Reading substitutions in a nanobody against an ABM domain protein

The target is an ABM domain-containing protein from Corynebacterium: MHIVNIRFKPKAKYVDTFRYTVDKFTESTRAEEGCLYFDWFRNTDYPGEYLVIGVWTDEGAKEHIKSEHYTRAQETLPPLLQQTPMIIQSEFSKKKGWERFSEFTVY

The starting nanobody, numbered sequentially rather than by an antibody scheme: EVQLVESGGGLVQAGGFLRLSCELRGSKLSDYTMAWFRQAPGKEREFVAGMYTSAYSEEFVKGRFTISRDNAKSTVYLQMSSLKPEDTAIYFCARDKGYGPIFDLENYAYWGRGTQVTVSS

Predicted structure:
Amino acid sequence: MHIVNIRFKPKAKYVDTFRYTVDKFTESTRAEEGCLYFDWFRNTDYPGEYLVIGVWTDEGAKEHIKSEHYTRAQETLPPLLQQTPMIIQSEFSKKKGWERFSEFTVY
Amino acid sequence: EVQLVESGGGLVQAGGFLRLSCELRGSKLSDYTMAWFRQAPGKEREFVAGMYTSAYSEEFVKGRFTISRDNAKSTVYLQMSSLKPEDTAIYFCARDKGYGPIFDLENYAYWGRGTQVTVSS
Repeated sequence: MHIVNIRFKPKAKYVDTFRYTVDKFTESTRAEEGCLYFDWFRNTDYPGEYLVIGVWTDEGAKEHIKSEHYTRAQETLPPLLQQTPMIIQSEFSKKKGWERFSEFTVY
Repeated sequence: EVQLVESGGGLVQAGGFLRLSCELRGSKLSDYTMAWFRQAPGKEREFVAGMYTSAYSEEFVKGRFTISRDNAKSTVYLQMSSLKPEDTAIYFCARDKGYGPIFDLENYAYWGRGTQVTVSS
């Protein structure tokens, strides 16, 4: 499996609407056969920053970067951003995805 | 051909209600971001509300106007409540070009002819 963590800093005028701007890209990505997880988070300490976390199968990651919506995002998103996004990505065992963290068990 | 047909405009008293409708023809509604803009006399066309799956409305209409869609009817709606005289404008339905800021007029490729909303005091 592949995990991708990308930090986006939209220009000030686009910050508050950014989640809606990427809504079609998000829904198209979630609809991919090999997309296991794709969701946005806003930095509570720095609300001008968004984080996206994506998880794909190995084949799904290859198909994602070939997709029409990925190509469109490469064209449309950079002009809206303060800087090139920062990325941390990794490959990991298919046996591990999201699991309950038992040290913080909720009853 | 892609066509947008607005309806539901009219004259209403302040505090009143209207529901605007926009039928999208020649395209599959579920594929597109749809928006309502408005233009008052002597003013620039301004974004009111838009959605792909999640609805967003501008602050000046927040809590009063709600965008929604019915994909089976190929129709997007603007439910307007607590209408004020300053809401008087021609209201336009628009379909996006693809991917871009939801509020930017330049993101929208196809436009309806508009429907007049007049709010009397």

All structures and binding outcomes here are computed predictions, untested by experiment.

The binder's Gly98, in CDR3, only grazes target Lys24. How does Gly98Leu compare with the starting design, our first reference?

Prediction: It ranks worse. Leucine packs against target Arg72, but that contact may not repay the loss of glycine's flexibility in this loop.

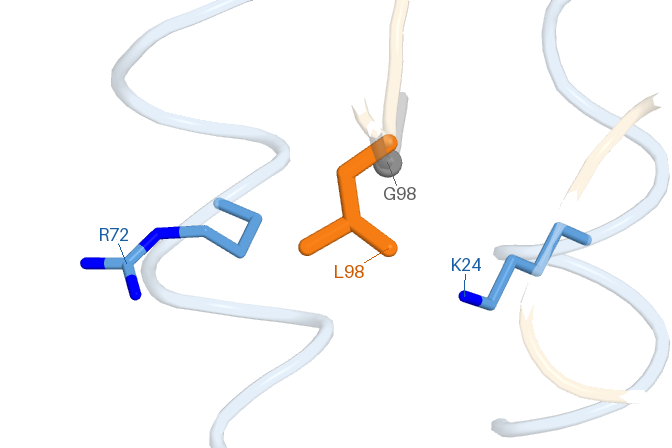
Gly98Leu near target Lys24 and Arg72, with the old side chain gray, the new one orange and target residues blue. Only one of the repeated predictions is pictured each time, with dashes for its possible hydrogen bonds; some don't hold up in repeat predictions, and the text doesn't count them.

In the binder's CDR3, Pro101 packs against target Tyr14 and Leu80, and Phe103 against Tyr14 and Thr17. What if Gly98Leu comes with Pro101Ala and Phe103Leu?

Prediction: Binding is predicted to strengthen, and this variant becomes the reference. Leu98 makes a backbone hydrogen bond to target Lys24, Ala101 keeps proline's partners, and Leu103 rests on Lys13 and Thr17. Binder Asp104 gains a salt bridge to target Lys13 and both packs against and hydrogen-bonds to Tyr14, while binder Tyr99 leaves Phe25 and Thr76. The smaller side chains may let the loop settle differently, though no single substitution can be credited.

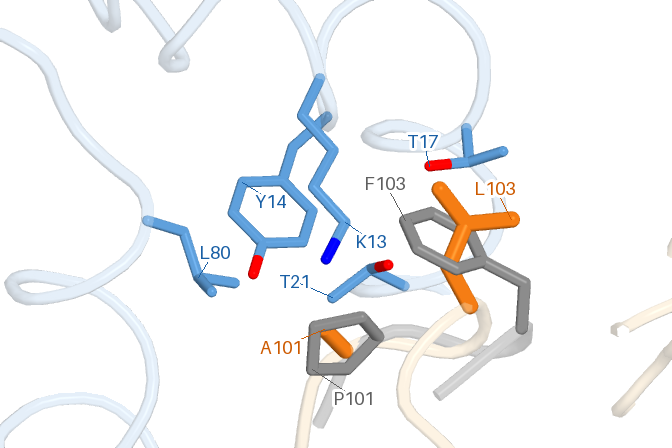
Phe103Leu and Pro101Ala with target Lys13, Tyr14, Thr17, Thr21 and Leu80.

The binder's Ala55, in CDR2, brushes target Tyr20. What does Ala55Ile do?

Prediction: It ranks far worse. Isoleucine gets no better hold on Tyr20. Binder Thr33 and Leu98 gain contacts with target Lys24, but binder Asp31 loses its backbone hydrogen bond there and Leu103 leaves target Lys13. The bulk may disturb the nanobody's seating.

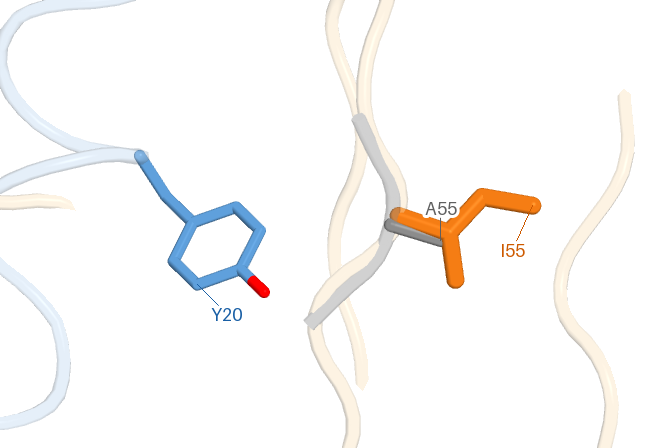
Ala55Ile beside target Tyr20.

Next door, binder Tyr56 lies against target Thr17 and Tyr20. How does Tyr56Asp fare?

Prediction: Binding is predicted to weaken sharply, and the variant cannot be placed reliably on the target. A short, charged side chain is probably a poor replacement for a ring covering this helical surface.

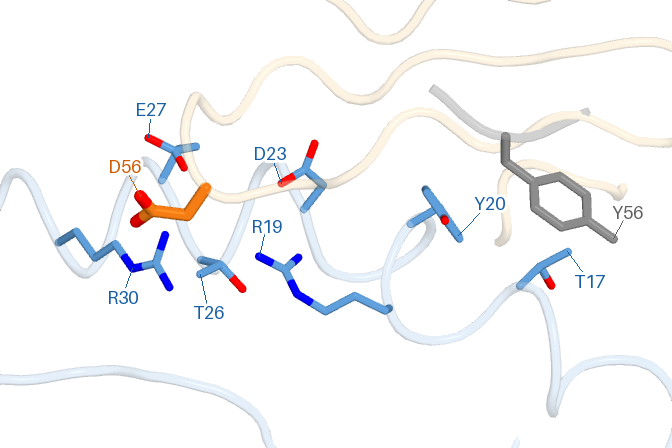
Tyr56Asp laid onto the reference pose, near target Thr17, Tyr20 and Asp23.

Binder Asp31, in CDR1, makes a backbone hydrogen bond to target Lys24. In CDR3, Gly100 skims target Thr21 and Thr76, and Asp104 engages Lys13 and Tyr14. What follows from Asp31Ser, Gly100Pro and Asp104Lys?

Prediction: The variant ranks far worse, with no dependable binding arrangement. Lys104 would face the positive charge of target Lys13, and proline restricts the backbone, but the causes cannot be separated.

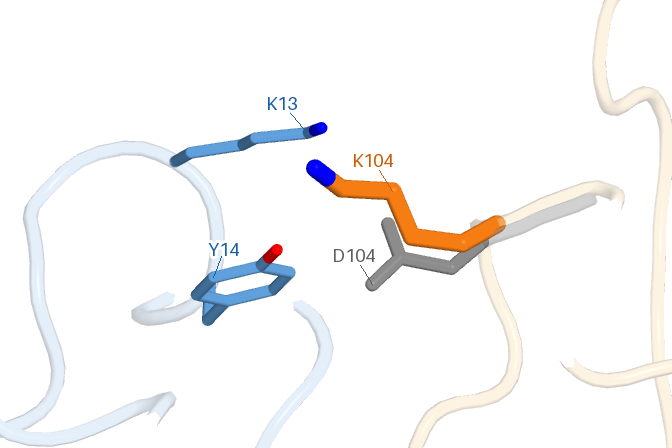
Asp104Lys laid onto the reference pose, with target Lys13 and Tyr14.

Back at binder Ala55, on the fringe of target Tyr20, what about Ala55Tyr?

Prediction: It ranks worse, though less severely than isoleucine. The ring hardly meets Tyr20, and binder Leu103 again loses target Lys13. Neither larger residue adds packing here, suggesting that a small one fits best.

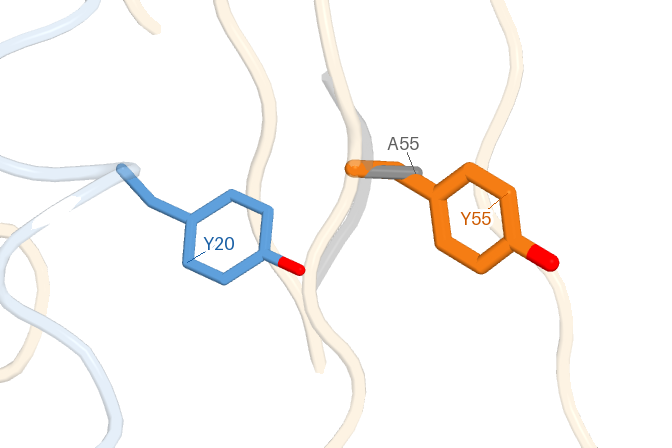
Ala55Tyr beside target Tyr20.

Binder Ser54, in CDR2, packs against target Tyr20 and has a backbone hydrogen bond with Asp23. What changes with Ser54Asn?

Prediction: The substitution is predicted to strengthen binding and joins the reference. Asparagine keeps those contacts and adds packing and a side-chain hydrogen bond with Asp23. Its amide, a good donor with more reach than serine's hydroxyl, plausibly suits the target's carboxylate.

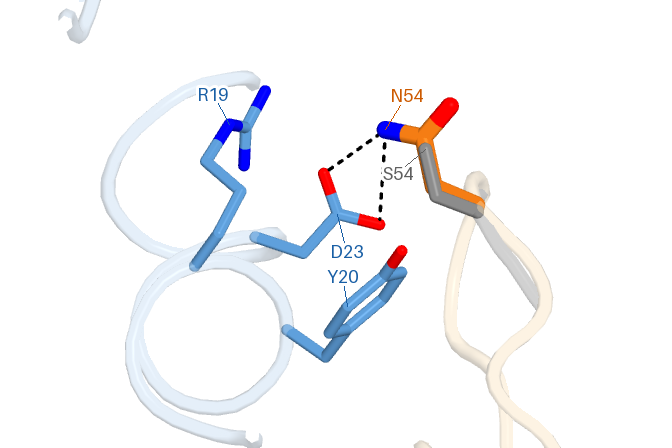
Ser54Asn with target Arg19, Tyr20 and Asp23.

Binder Thr53, in CDR2, and Leu98 make backbone hydrogen bonds to target Asp23 and Lys24, respectively, while Gly100 lightly touches Thr21 and Thr76. How do Thr53Tyr, Leu98Glu and Gly100Phe fare together?

Prediction: They rank far worse. Tyr53 adds packing on target Glu27, Glu98 forms a salt bridge with Lys24, and Phe100 meets Thr76. However, binder Asp96 loses its own bridge to Lys24, and Leu103 trades target Lys13 for Thr17. The new contacts may come at the cost of loop fit, with no one substitution clearly responsible.

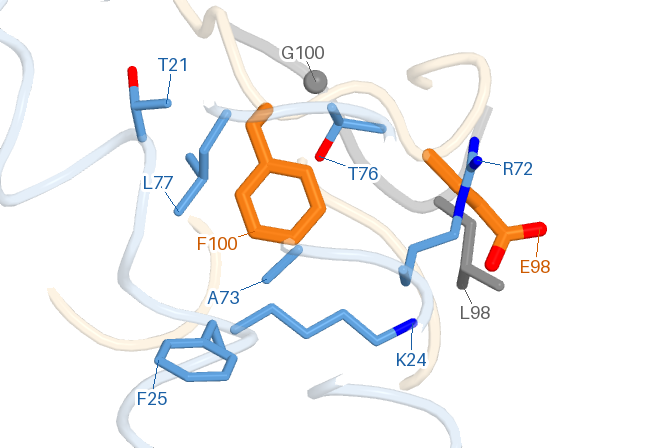
Gly100Phe and Leu98Glu among target residues including Lys24, Arg72 and Thr76.

The binder's Tyr99, in CDR3, rests against target Lys24 and Arg72. What is the effect of Tyr99Pro?

Prediction: A large loss in predicted binding follows. Proline only brushes Lys24 and Thr76. Binder Asp96 and Leu98 lose their polar links to Lys24, although Leu98 picks up target Arg72 and Leu103 picks up Thr17. Tyrosine's ring probably matters because it can lie along the long stems of lysine and arginine.

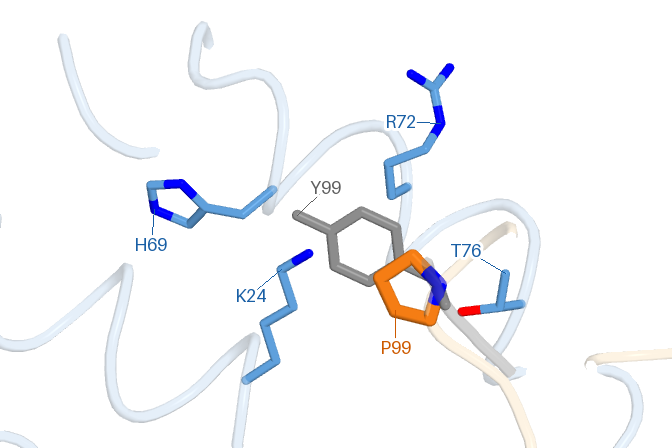
Tyr99Pro with target Lys24, His69, Arg72 and Thr76.

Returning to binder Tyr56 and its packing on target Thr17 and Tyr20, how does Tyr56Pro rank?

Prediction: Far worse, with no trustworthy placement on the target. Proline is largely nonpolar, but it lacks tyrosine's reach and may also distort CDR2.

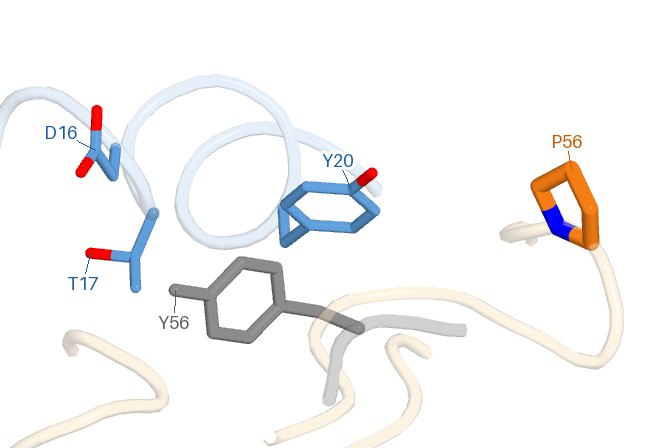
Tyr56Pro laid onto the reference pose, with target Asp16, Thr17 and Tyr20.

And Tyr56Asn, which offers a neutral amide to the same target residues?

Prediction: Binding is again predicted to weaken greatly, and the pose is uncertain. Charged, cyclic and neutral polar replacements share this result, pointing to the missing aromatic ring as the likely cause.

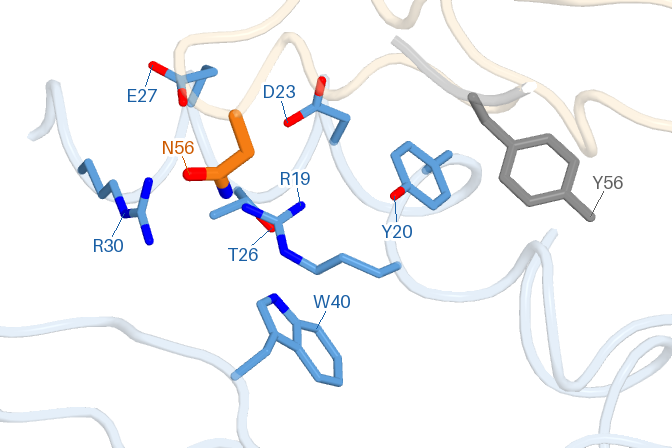
Tyr56Asn laid onto the reference pose, near target Arg19, Tyr20 and Asp23.

Binder Ala109, late in CDR3, has no persistent contact with the target. What happens with Ala109Asp?

Prediction: It ranks better and is carried forward in the reference. Aspartate makes no steady contact either. Binder Leu98 now packs against target Lys24 and moves its backbone hydrogen bond to Arg72, while binder Tyr99 regains target Phe25 and Asp96 gives up its salt bridge to Lys24. An indirect effect on loop shape is possible, but the contacts do not establish the cause.

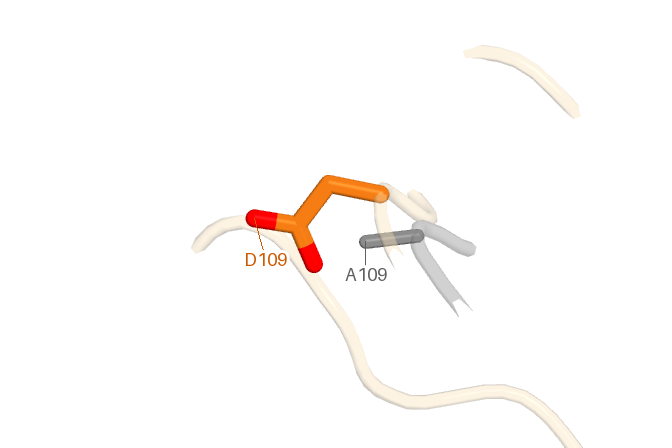
Ala109Asp, with no target residue close enough to be drawn.

Binder Tyr52, in CDR2, packs across target Asp23, Lys24 and Glu27. Binder Asp31 still bonds to Lys24, and Asp104 to Lys13 and Tyr14. What comes of Asp31Ser, Tyr52Lys and Asp104Met?

Prediction: The combination ranks far worse and yields no convincing pose. It removes both an aromatic surface and the charged partner of target Lys13, and either loss could contribute, as could the change at 31.

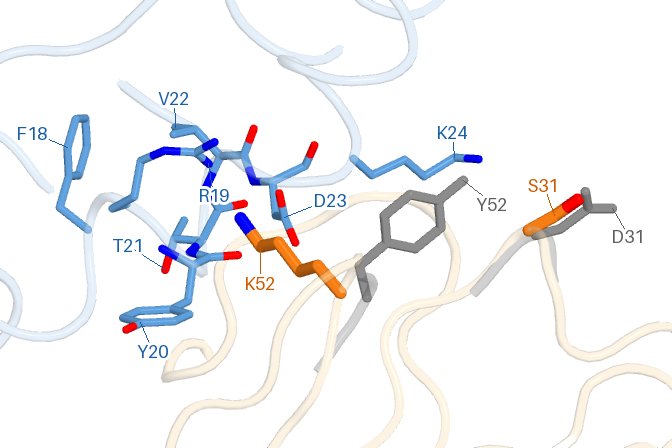
Tyr52Lys and Asp31Ser laid onto the reference pose, near target Tyr20, Asp23 and Lys24.

Binder Ile102, in CDR3, packs against target Thr17 and Tyr20 and makes a backbone hydrogen bond to Thr21. Tyr56 shares that packing site, and Tyr52 covers Asp23, Lys24 and Glu27. What about Tyr52Gly, Tyr56Arg and Ile102Lys?

Prediction: Predicted binding weakens steeply, and the complex cannot be modelled with confidence. Both rings vanish and positive charges replace packing residues, plausibly undermining the fit along this helix, though their separate effects are unknown.

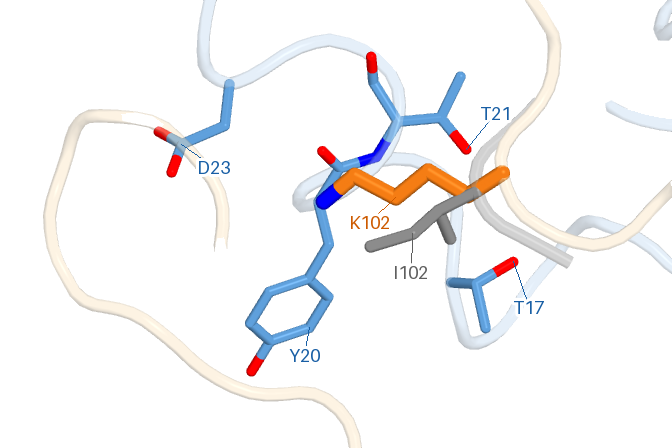
Ile102Lys laid onto the reference pose, with target Thr17, Tyr20, Thr21 and Asp23.

With binder Tyr52 spanning target Asp23, Lys24 and Glu27, how does Tyr52Arg do alone?

Prediction: It ranks far worse. Arginine forms salt bridges with both acids but brings its charge close to Lys24. Binder Thr53 and Ala55 gain hydrogen bonds, yet Asn54 loses its packing on target Tyr20 and its backbone bond to Asp23, and binder Asp31 releases Lys24. A neutral ring seems to suit this mixed-charge patch better.

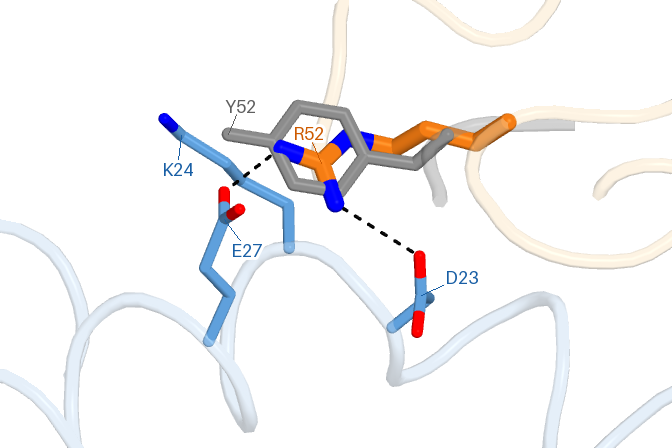
Tyr52Arg with target Asp23, Lys24 and Glu27.

Binder Ile102 sits against target Thr17 and Tyr20, bonded through the backbone to Thr21. Where does Ile102Leu rank?

Prediction: About level with the reference, which keeps isoleucine. Leucine retains Thr17 and the backbone bond but loses Tyr20. Similar size and hydrophobicity probably make the exchange tolerable.

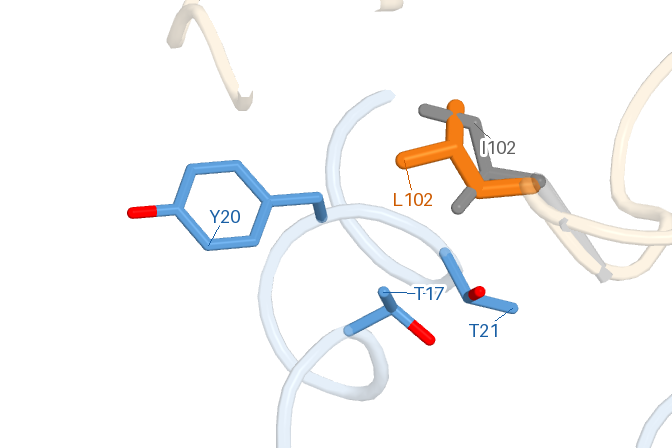
Ile102Leu with target Thr17, Tyr20 and Thr21.

Binder Tyr99 now packs against target Lys24, Phe25, His69 and Arg72, with a backbone hydrogen bond to Thr76. Ile102 lies on Thr17 and Tyr20, and Asp104 holds Lys13 and Tyr14. What do Tyr99Trp, Ile102Ala and Asp104Leu produce?

Prediction: Much weaker predicted binding, without a reliable pose. Tryptophan may crowd its site, alanine offers less packing, and leucine cannot form a salt bridge, but none is isolated as the cause.

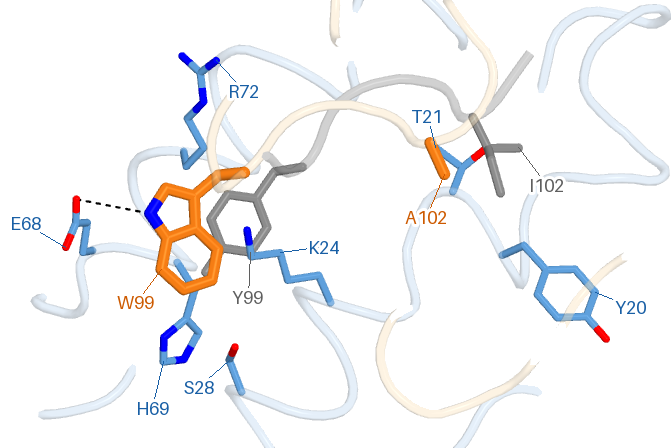
Tyr99Trp and Ile102Ala laid onto the reference pose, near target Tyr20, Lys24, His69 and Arg72.

The best design therefore carries Ser54Asn, Gly98Leu, Pro101Ala, Phe103Leu and Ala109Asp. It ranks far better than the start and has a confidently predicted interface.

Its sequence is: EVQLVESGGGLVQAGGFLRLSCELRGSKLSDYTMAWFRQAPGKEREFVAGMYTNAYSEEFVKGRFTISRDNAKSTVYLQMSSLKPEDTAIYFCARDKLYGAILDLENYDYWGRGTQVTVSS

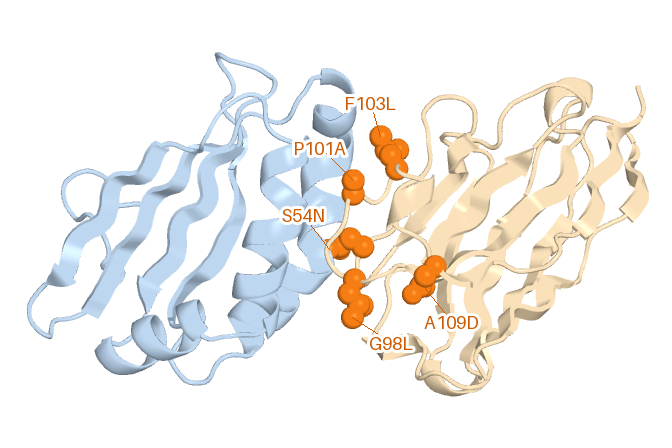
The final complex, with the target pale blue, the binder pale orange and side chains that differ from the start as orange spheres.

The predictions favor a binder that covers the target's helices with aromatic and aliphatic side chains, supported by well-placed polar contacts. Single substitutions make the clearest case for binder Tyr52 over target Asp23, Lys24 and Glu27, Tyr56 on Thr17 and Tyr20, and Tyr99 among Lys24, Phe25, His69 and Arg72. They also favor asparagine at binder position 54 to hydrogen-bond with target Asp23, small alanine at 55, isoleucine or leucine at 102, and aspartate at 109, away from the target.

Binder Leu98, Ala101 and Leu103 are favored as a set, which brings Asp104 to target Lys13 and Tyr14. Keeping that acid and Gly100 looks prudent, although both were changed only in combinations. The predictions argue against bulk at 55, replacing the key tyrosines, and adding a salt bridge without regard to neighboring charges or the contacts it may displace.